The target was SCAL_001616, a protein of the UPF0146 family from Syntrophoarchaeum. Its binding site combined beta strands with neighboring loops and a short stretch of helix.

Target sequence: MVDGAEKFIAEYILKHYSGPVVEVGIGKYTAVADHIHRSGILIRTTDIIPEDEMSDAPGYVKDDILSPDIEIYKGADIIYSIRPPEELQVSIARVASAVGADLILKPLGSEIVDISKYFKHFEVVNLGGATIICYRS

Starting design, an 82-residue minibinder: QEQVYYIRVGRNWVQFTSEEDRRMGYIAALRLMRRMVIEEKEAGGDRDRLENIAENARAILRESPGDPEIRRLAEEVLRLIQ

Folding the sequences together gives this model.
């Protein structure tokens, strides 16, 4: 399942952040993380899938964002998530805020939960036809 | 030439253009911002937060100059902030 936005999101992150970077909910779609990884930025990726099934994901660590191991996220300057389910968005925001990281969400259609209260500022950005929301701590 | 995108709807991929994805994303964001303004004003009306929302509504309006639904939603958000 691929949309055409992956290079623009990766390029946005590379333009604005030095890392470390964390992706939450990578699933089987590794293209964004691969782009960031190839450019030399430290990246970790997370999902609930067993680690032995995720050998192709750069820096993969199994973690449930509903019960997170906060050490995975400490030190990140940006966390991002591609089409996160609505029920995860608050937990992602809480973790990003707790570690002082910025957050980028690429929503699934209209599935946007109001998480702006966890951040000082947000910006709605269109990147090559993909709308993302950038939250800044 | 418009680029073509796919988004997931249920178990299927639905093809649409980058202009349609842009429009859908902006409308969704504006609807969220409308609710955020209402809730913020009930909570005391923090002017920094309201101005951040207004900045986003104005930017969306500038990037979509002929879309009547975006215009209506963005102008509503801005009016509610006043």
């Amino acid at each position: 399942m691929v949309d055409g936005a992956e290079k623009f999101i990766a390029e946005y992150i590379l333009k604005h952040y030095s890392g470390p970077v964390v992706e939450v909910g990578i699933g089987k779609y590794t293209a964004v993380a691969d782009h960031i990884h190839r450019s030399g930025i430290l990246i970790r990726t997370t999902d609930i899938i067993p680690e032995d099934e995720m050998s192709d994901a750069p820096g993969y660590v199994k973690d449930d964002i509903l019960s997170p191991d906060i050490e995975i996220y400490k030190g990140a300057d940006i966390i991002y998530s591609i089409r996160p389910p609505e029920e995860l968005q608050v937990s992602i925001a809480r973790v990003a805020s707790a570690v002082g990281a910025d957050l980028i969400l690429k929503p699934l259609g209209s599935e946007i939960v109001d998480i702006s209260k966890y951040f000082k500022h947000f910006e709605v950005v269109n990147l090559g036809g993909a709308t993302i929301i950038c939250y800044r701590s | 030439q418009e680029q073509v995108y796919y988004i997931r709807v249920g178990r299927n991929w639905v093809q649409f253009t980058s202009e349609e994805d842009r429009r859908m994303g902006y409308i969704a964001a504006l609807r969220l911002m409308r609710r955020m303004v209402i809730e913020e004003k009930e909570a005391g009306g923090d002017r920094d937060r309201l101005e951040n929302i207004a900045e986003n509504a104005r930017a969306i309006l500038r990037e979509s100059p002929g879309d009547p639904e975006i215009r209506r939603l963005a102008e509503e958000v801005l009016r509610l902030i006043q």

The binder faced the site with its second and third helices, which lay mainly along the target segment from Ser110 to Asn126. All mutations were in the binder. The structures and binding outcomes described here were computed, not measured.

## Design 1: Asn56Leu

Asn56Leu replaced a third-helix residue that hydrogen-bonded to the target backbone at Phe122 and Val124 and rested against Phe122 and Glu123. The modelled interface deteriorated sharply relative to the starting design. No reliable binding mode emerged, probably because leucine, though similar in size, has no amide to pair with the target strand.

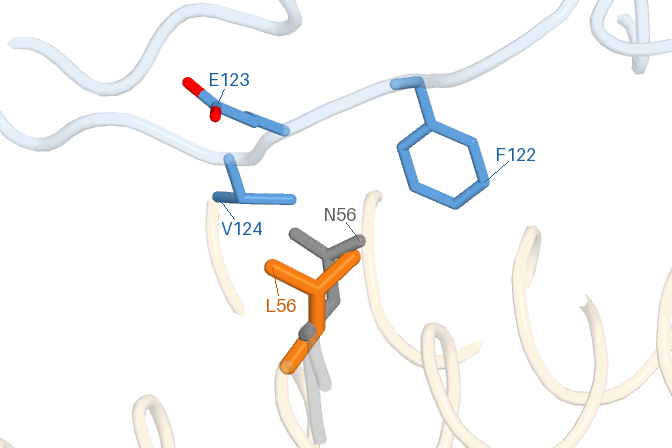
Asn56Leu, with the old side chain in gray, the new one in orange, and target Phe122, Glu123 and Val124 in blue. Each close-up shows one of several predicted models, with close polar atoms joined by dashes; a bond that most other predictions lack is treated as absent in the text.

## Design 2: Asn52Leu

One helical turn earlier, Asn52Leu removed an amide that lay against target His121 and Phe122, hydrogen-bonding to the histidine and to the phenylalanine's backbone. The design came out far behind the start in the prediction. The binder could not be placed with confidence, suggesting that hydrophobic contact was no substitute for those bonds.

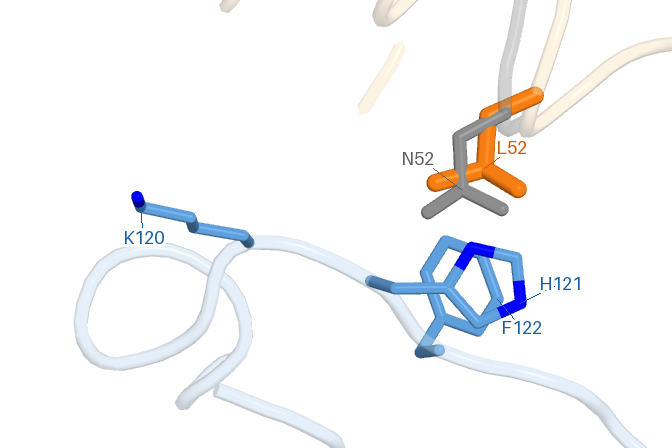
Asn52Leu beside target Lys120, His121 and Phe122.

## Design 3: Trp13Tyr

Trp13Tyr put a smaller aromatic ring at a loop position that had no lasting contact with the target. The prediction was essentially unchanged, and the starting design was retained. Tyrosine found no regular partner either.

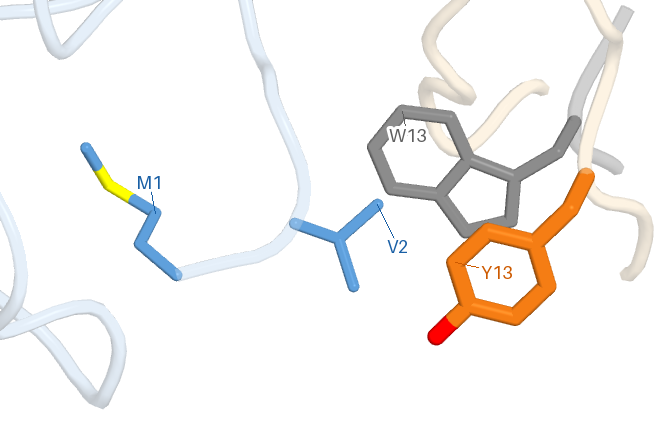
Trp13Tyr with target Met1 and Val2.

## Design 4: Asp21His/Asn56His

Asp21His/Asn56His changed a second-helix aspartate that grazed target Gly129, Ala130 and Thr131, along with the asparagine bonded to the target backbone at Phe122 and Val124. The calculation strongly disfavored the pair against the start and gave no dependable complex. A histidine ring may not reproduce the amide's geometry at position 56, though the effects of the two mutations were not separated.

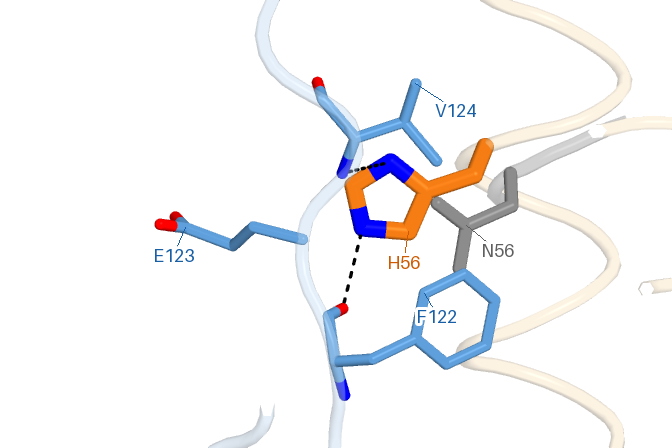
Asn56His beside target Phe122, Glu123 and Val124.

## Design 5: Asn52Met

Asn52Met put a flexible, nonpolar chain in place of the amide bonded to target His121 and Phe122. This design came out behind the start in the prediction. Its placement was uncertain, as with leucine, so flexibility apparently could not make up for the missing hydrogen bonds.

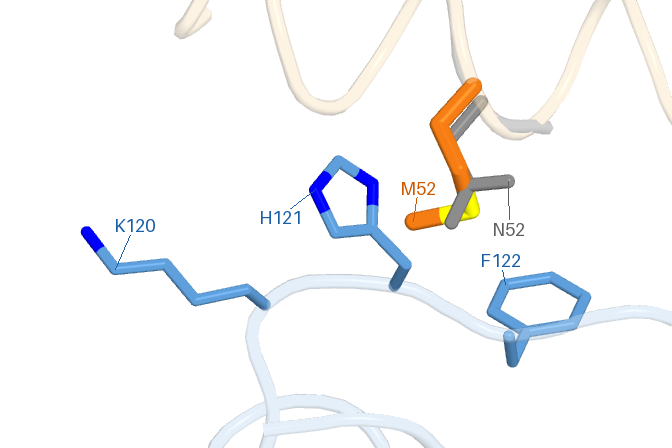
Asn52Met beside target Lys120, His121 and Phe122.

## Design 6: Ala28Glu

In the second helix, Ala28Glu added length and charge where alanine touched target Ser110 and Ile112. The modelled interface held about level with the start, and the mutation was not kept. Glutamate touched Ser110 but not Ile112, and binder Asn56 lost contact with target Glu123. The position may have been exposed enough for the charge to stay solvated.

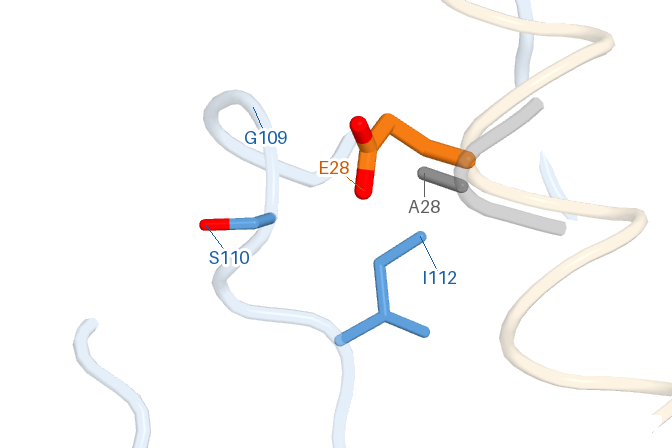
Ala28Glu with target Gly109, Ser110 and Ile112.

## Design 7: Arg49Tyr

Arg49Tyr replaced a third-helix arginine that hydrogen-bonded to target Ser116. Compared with the start, the modelled interface deteriorated. No convincing arrangement was found, perhaps because a rigid, neutral ring could not stand in for arginine's long, positively charged hydrogen-bond donor.

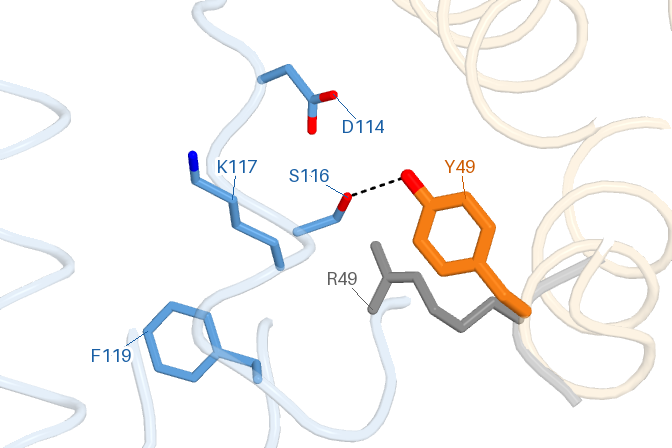
Arg49Tyr with target Asp114, Ser116, Lys117 and Phe119.

## Design 8: Tyr6Lys

Tyr6Lys introduced a positive charge in the first helix, where tyrosine only brushed target Asp3. The calculation showed no clear preference, so the starting design stood. Lysine made no persistent contact, and the nearby acid evidently did not draw it into a salt bridge.

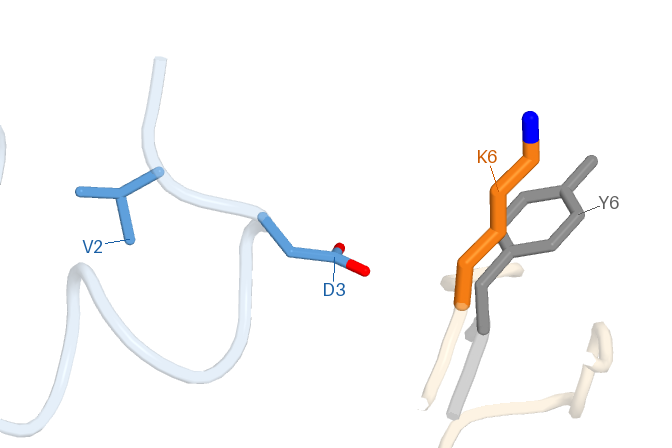
Tyr6Lys with target Val2 and Asp3.

## Design 9: Trp13Arg

Trp13Arg exchanged the loop tryptophan, which had no stable partner on the target, for a charged residue. The design came out ahead of the start in the prediction and became the best design so far. Arginine had no stable partner either, so its contacts did not explain the gain.

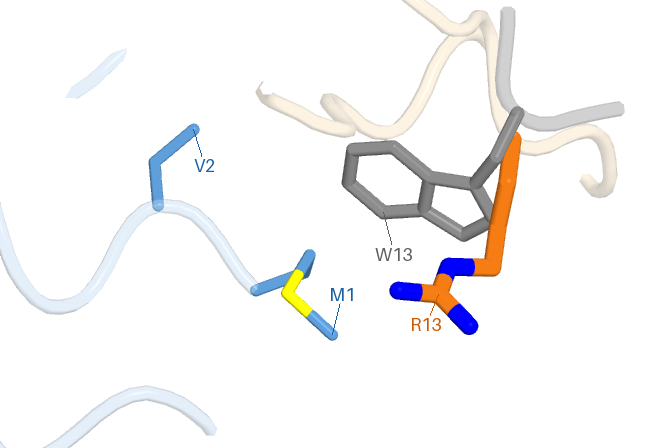
Trp13Arg with target Met1 and Val2.

## Design 10: Arg8Trp/Met33Leu

Arg8Trp/Met33Leu was added to the Trp13Arg design, in which first-helix Arg8 leaned on target Tyr29 and second-helix Met33 on target Phe122. The modelled interface deteriorated greatly. Trp8 did not engage the target, while Leu33 still met Phe122. Binder Arg49 gained packing against target Ser116, and binder Ala28 lost target Ser110. Either the lost Tyr29 contact or a different fit around Phe122 could have been responsible.

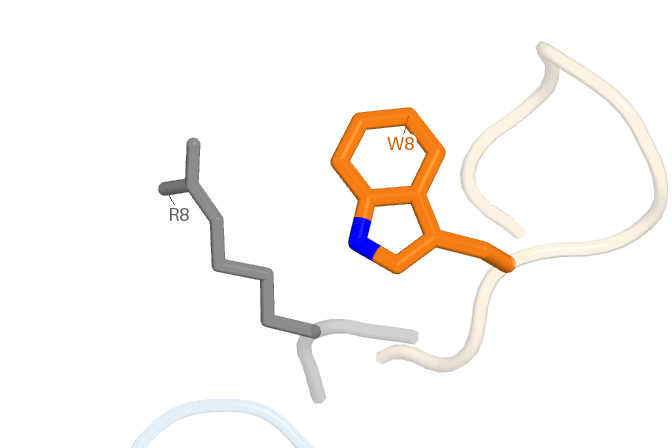
Arg8Trp, with the old binder laid onto the new pose and no target residue close enough to be drawn.

## Design 11: Arg49Asn

Arg49Asn shortened a residue that, in the best design so far, hydrogen-bonded to the side chain and backbone of target Ser116 and lay against target Lys117. The mutation was heavily disfavored by the calculation. Asparagine had no sustained contact with the target, suggesting that polarity without arginine's reach or charge was insufficient.

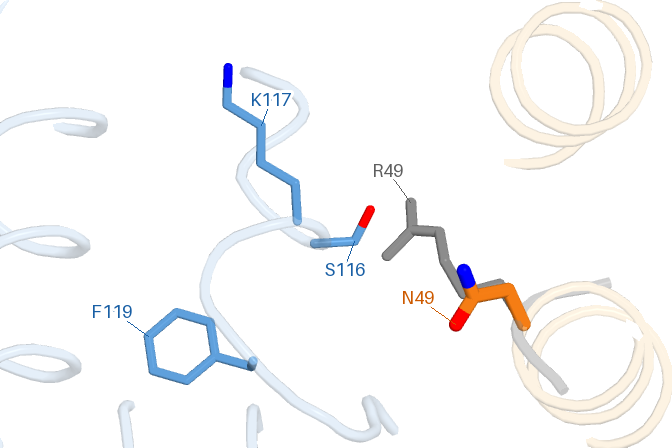
Arg49Asn with target Ser116, Lys117 and Phe119.

## Design 12: Asn52Phe

Asn52Phe placed an aromatic ring where the amide bonded to target His121 and Phe122. The design fell far behind the Trp13Arg design in the prediction, with no well-defined complex. Like leucine and methionine, phenylalanine could not supply the amide's hydrogen bonds, the likely common cause.

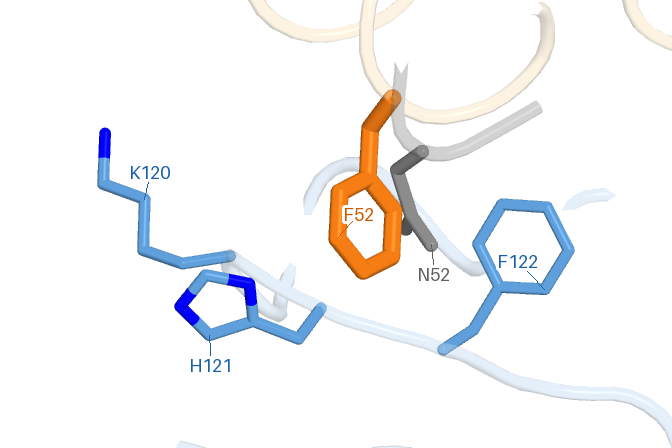
Asn52Phe beside target Lys120, His121 and Phe122.

## Design 13: Asn56Asp

Asn56Asp turned the amide bonded to the target backbone at Phe122 and Val124 into a carboxylate of similar shape. The modelled interface deteriorated severely against the best design so far, and the binder's position became uncertain. Aspartate accepts hydrogen bonds but cannot donate them, and its charge is costly to bury. Taken with the leucine result, this suggested that the strand needed the amide itself.

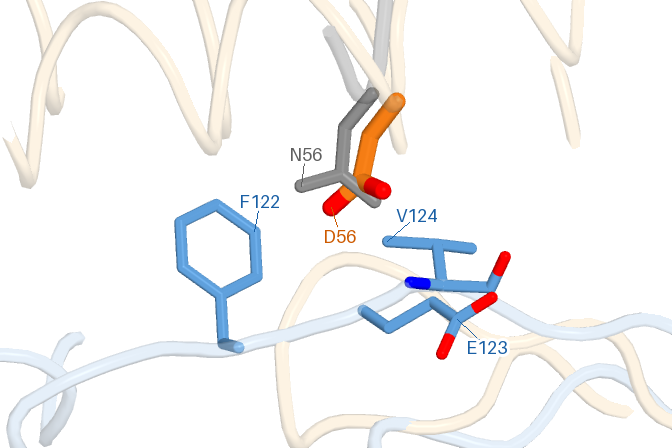
Asn56Asp laid onto the earlier design's pose, with target Phe122, Glu123 and Val124.

## Design 14: Ala28Met/Arg49Glu

Ala28Met/Arg49Glu enlarged the alanine touching target Ser110 and reversed the charge of the residue engaging target Ser116 and Lys117. The calculation strongly disfavored the pair relative to the Trp13Arg design and produced no trustworthy placement. Losing Arg49 was a plausible cause, given the other substitutions there, but Ala28Met was not tested alone.

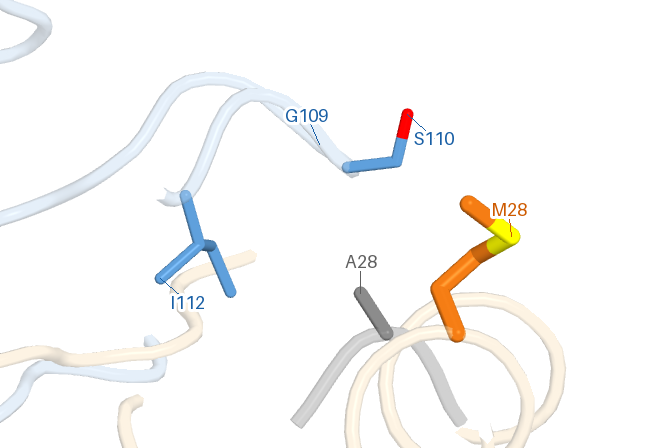
Ala28Met laid onto the earlier design's pose, with target Gly109, Ser110 and Ile112.

## Design 15: Met36Tyr

Met36Tyr changed a second-helix methionine nestled against target Asp114 and Phe122. It came out behind the best design so far in the prediction. Tyrosine kept those neighbors, hydrogen-bonded to Asp114 and reached target Ser116. Binder Asp21 and Asp48 gained hydrogen bonds to the target's Gly109 backbone and His121, respectively, and binder Ala28 met target Ile112. However, binder Arg49 lost its bond to the Ser116 side chain, while binder Ala29 and Leu32 parted from target Val124 and Asp114, respectively. Accommodating the ring may have cost more than the new bonds returned.

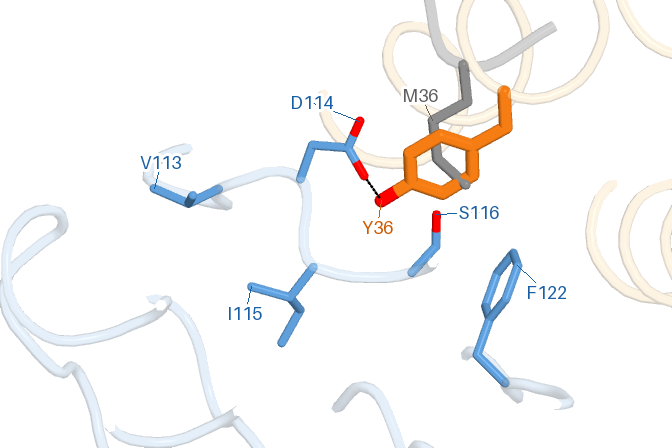
Met36Tyr with target Asp114, Ser116, Phe122 and their neighbors.

## Design 16: Tyr5His/Asp21Glu

Tyr5His/Asp21Glu replaced a first-helix tyrosine resting on target Val2 and lengthened the aspartate that skimmed target Gly129, Ala130 and Thr131. The modelled interface improved greatly, and both mutations joined Trp13Arg in the best design so far. The binder shifted, with Glu21 against Gly129 and His5 making no consistent contact. The longer acid or the release from Val2 may have allowed a better seating, but neither mutation could be credited alone.

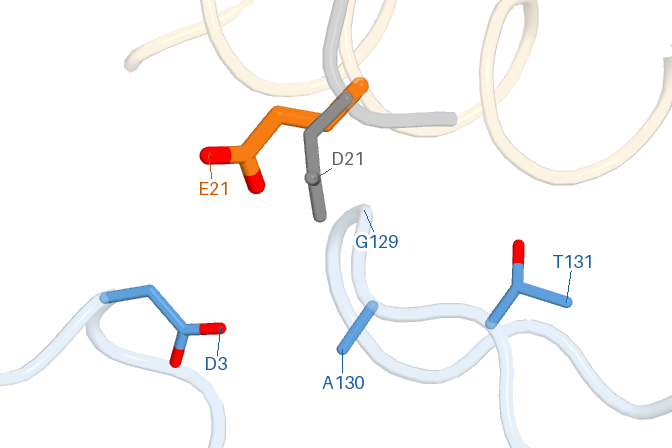
Asp21Glu with target Asp3, Gly129, Ala130 and Thr131.

## Design 17: Ile53Trp

Ile53Trp enlarged a third-helix residue in contact with target Phe122. The prediction put it far behind design 16. Tryptophan still touched Phe122, but the binder moved. Its Glu21 gained a salt bridge to target Lys106, its Ala28 met target Ile112, and its Tyr26 traded target Asn126 for Thr131. Binder Ala29 lost target Val124, and binder Leu32 lost Ile112. The indole was probably too bulky to fit without disturbing the second helix.

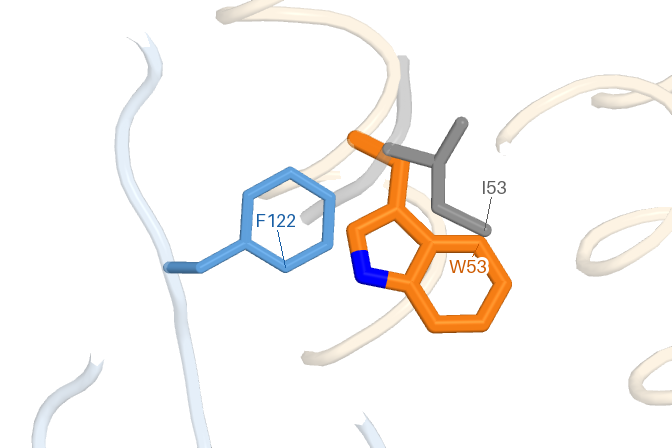
Ile53Trp beside target Phe122.

## Design 18: Gly25Leu

Gly25Leu added a side chain in the second helix, where glycine made only glancing contact with target Thr131. The calculation favored it over design 16, and it was carried forward. Leucine settled against target Pro107, Ile112 and Thr131, probably filling a vacant, largely nonpolar space while also suiting a helix better than glycine. As the binder repositioned, its Glu21 formed a salt bridge with target Lys106, and its Ser18 and Arg22 reached target Gly129 and Thr131. Binder Tyr26, Ala29 and Asn56 gave up packing with target Asn126, Val124 and Glu123, respectively.

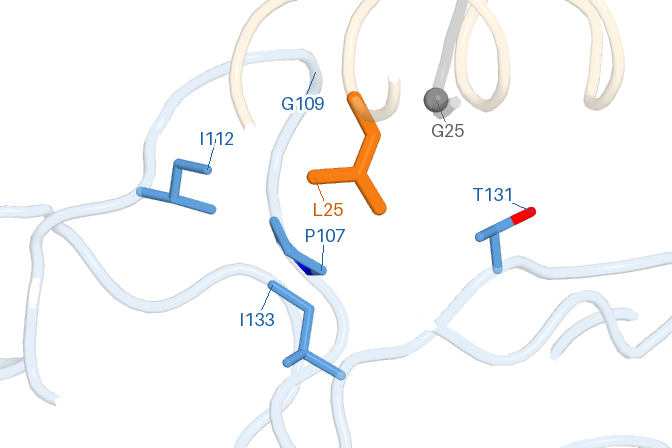
Gly25Leu with target Pro107, Gly109, Ile112, Thr131 and Ile133.

## Design 19: Gln15Arg

Gln15Arg altered a loop glutamine that scarcely reached target Met1. It came out about even with design 18 in the prediction and was not kept. Arginine formed no lasting contact, the binder shifted, and its Ser18 lost target Gly129. Position 15 seemed to contribute little with either residue.

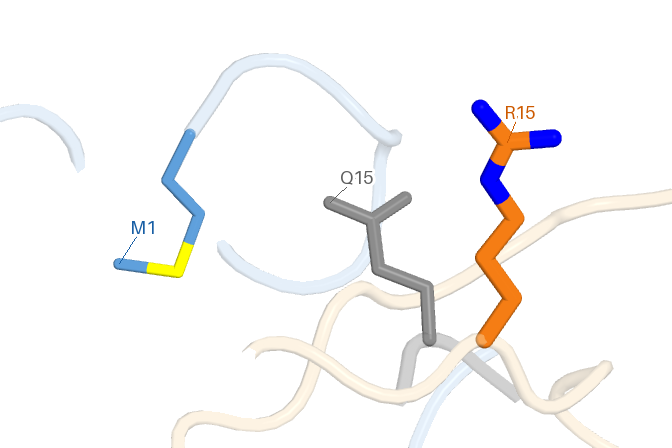
Gln15Arg with target Met1.

## Final design

The best design overall was design 18, carrying Tyr5His/Trp13Arg/Asp21Glu/Gly25Leu. It came out far ahead of the start in the prediction, with a confidently modelled interface.

Final sequence: QEQVHYIRVGRNRVQFTSEEERRMLYIAALRLMRRMVIEEKEAGGDRDRLENIAENARAILRESPGDPEIRRLAEEVLRLIQ

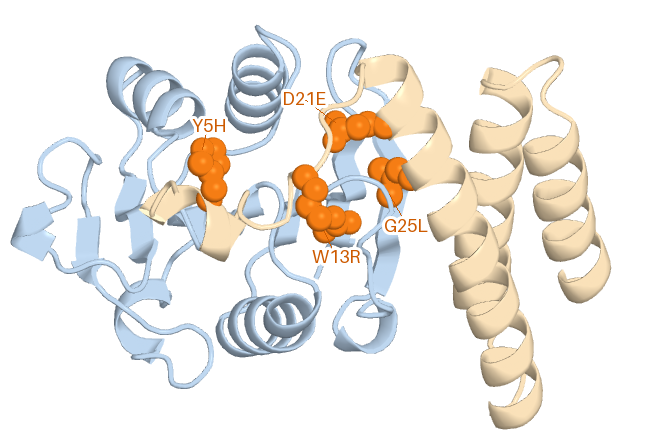
The final complex, with the target in pale blue, the binder in pale orange and the side chains that differ from the start as orange spheres.

## What the target wanted

The predictions favored asparagine at binder positions 52 and 56, hydrogen-bonding to the target strand from His121 to Val124, and a long, positive arginine at 49 reaching the target backbone at Ser116 and Phe119. Beside these polar anchors, binder Met33, Met36 and Ile53 made a nonpolar seat for target Phe122, while binder Leu32 and Tyr26 covered target Ile112 and Val124. Leucine was favored over glycine at 25, against target Pro107, Ile112 and Thr131. Glutamate at 21, favored together with histidine at 5, ended in salt bridges with target Arg83 and Lys106. Arginine at 13 helped without an evident contact.

The calculations argued against nonpolar replacements for either asparagine, an acid at 56, giving up Arg49, and bulky aromatics at 36 or 53, even when these brought new contacts.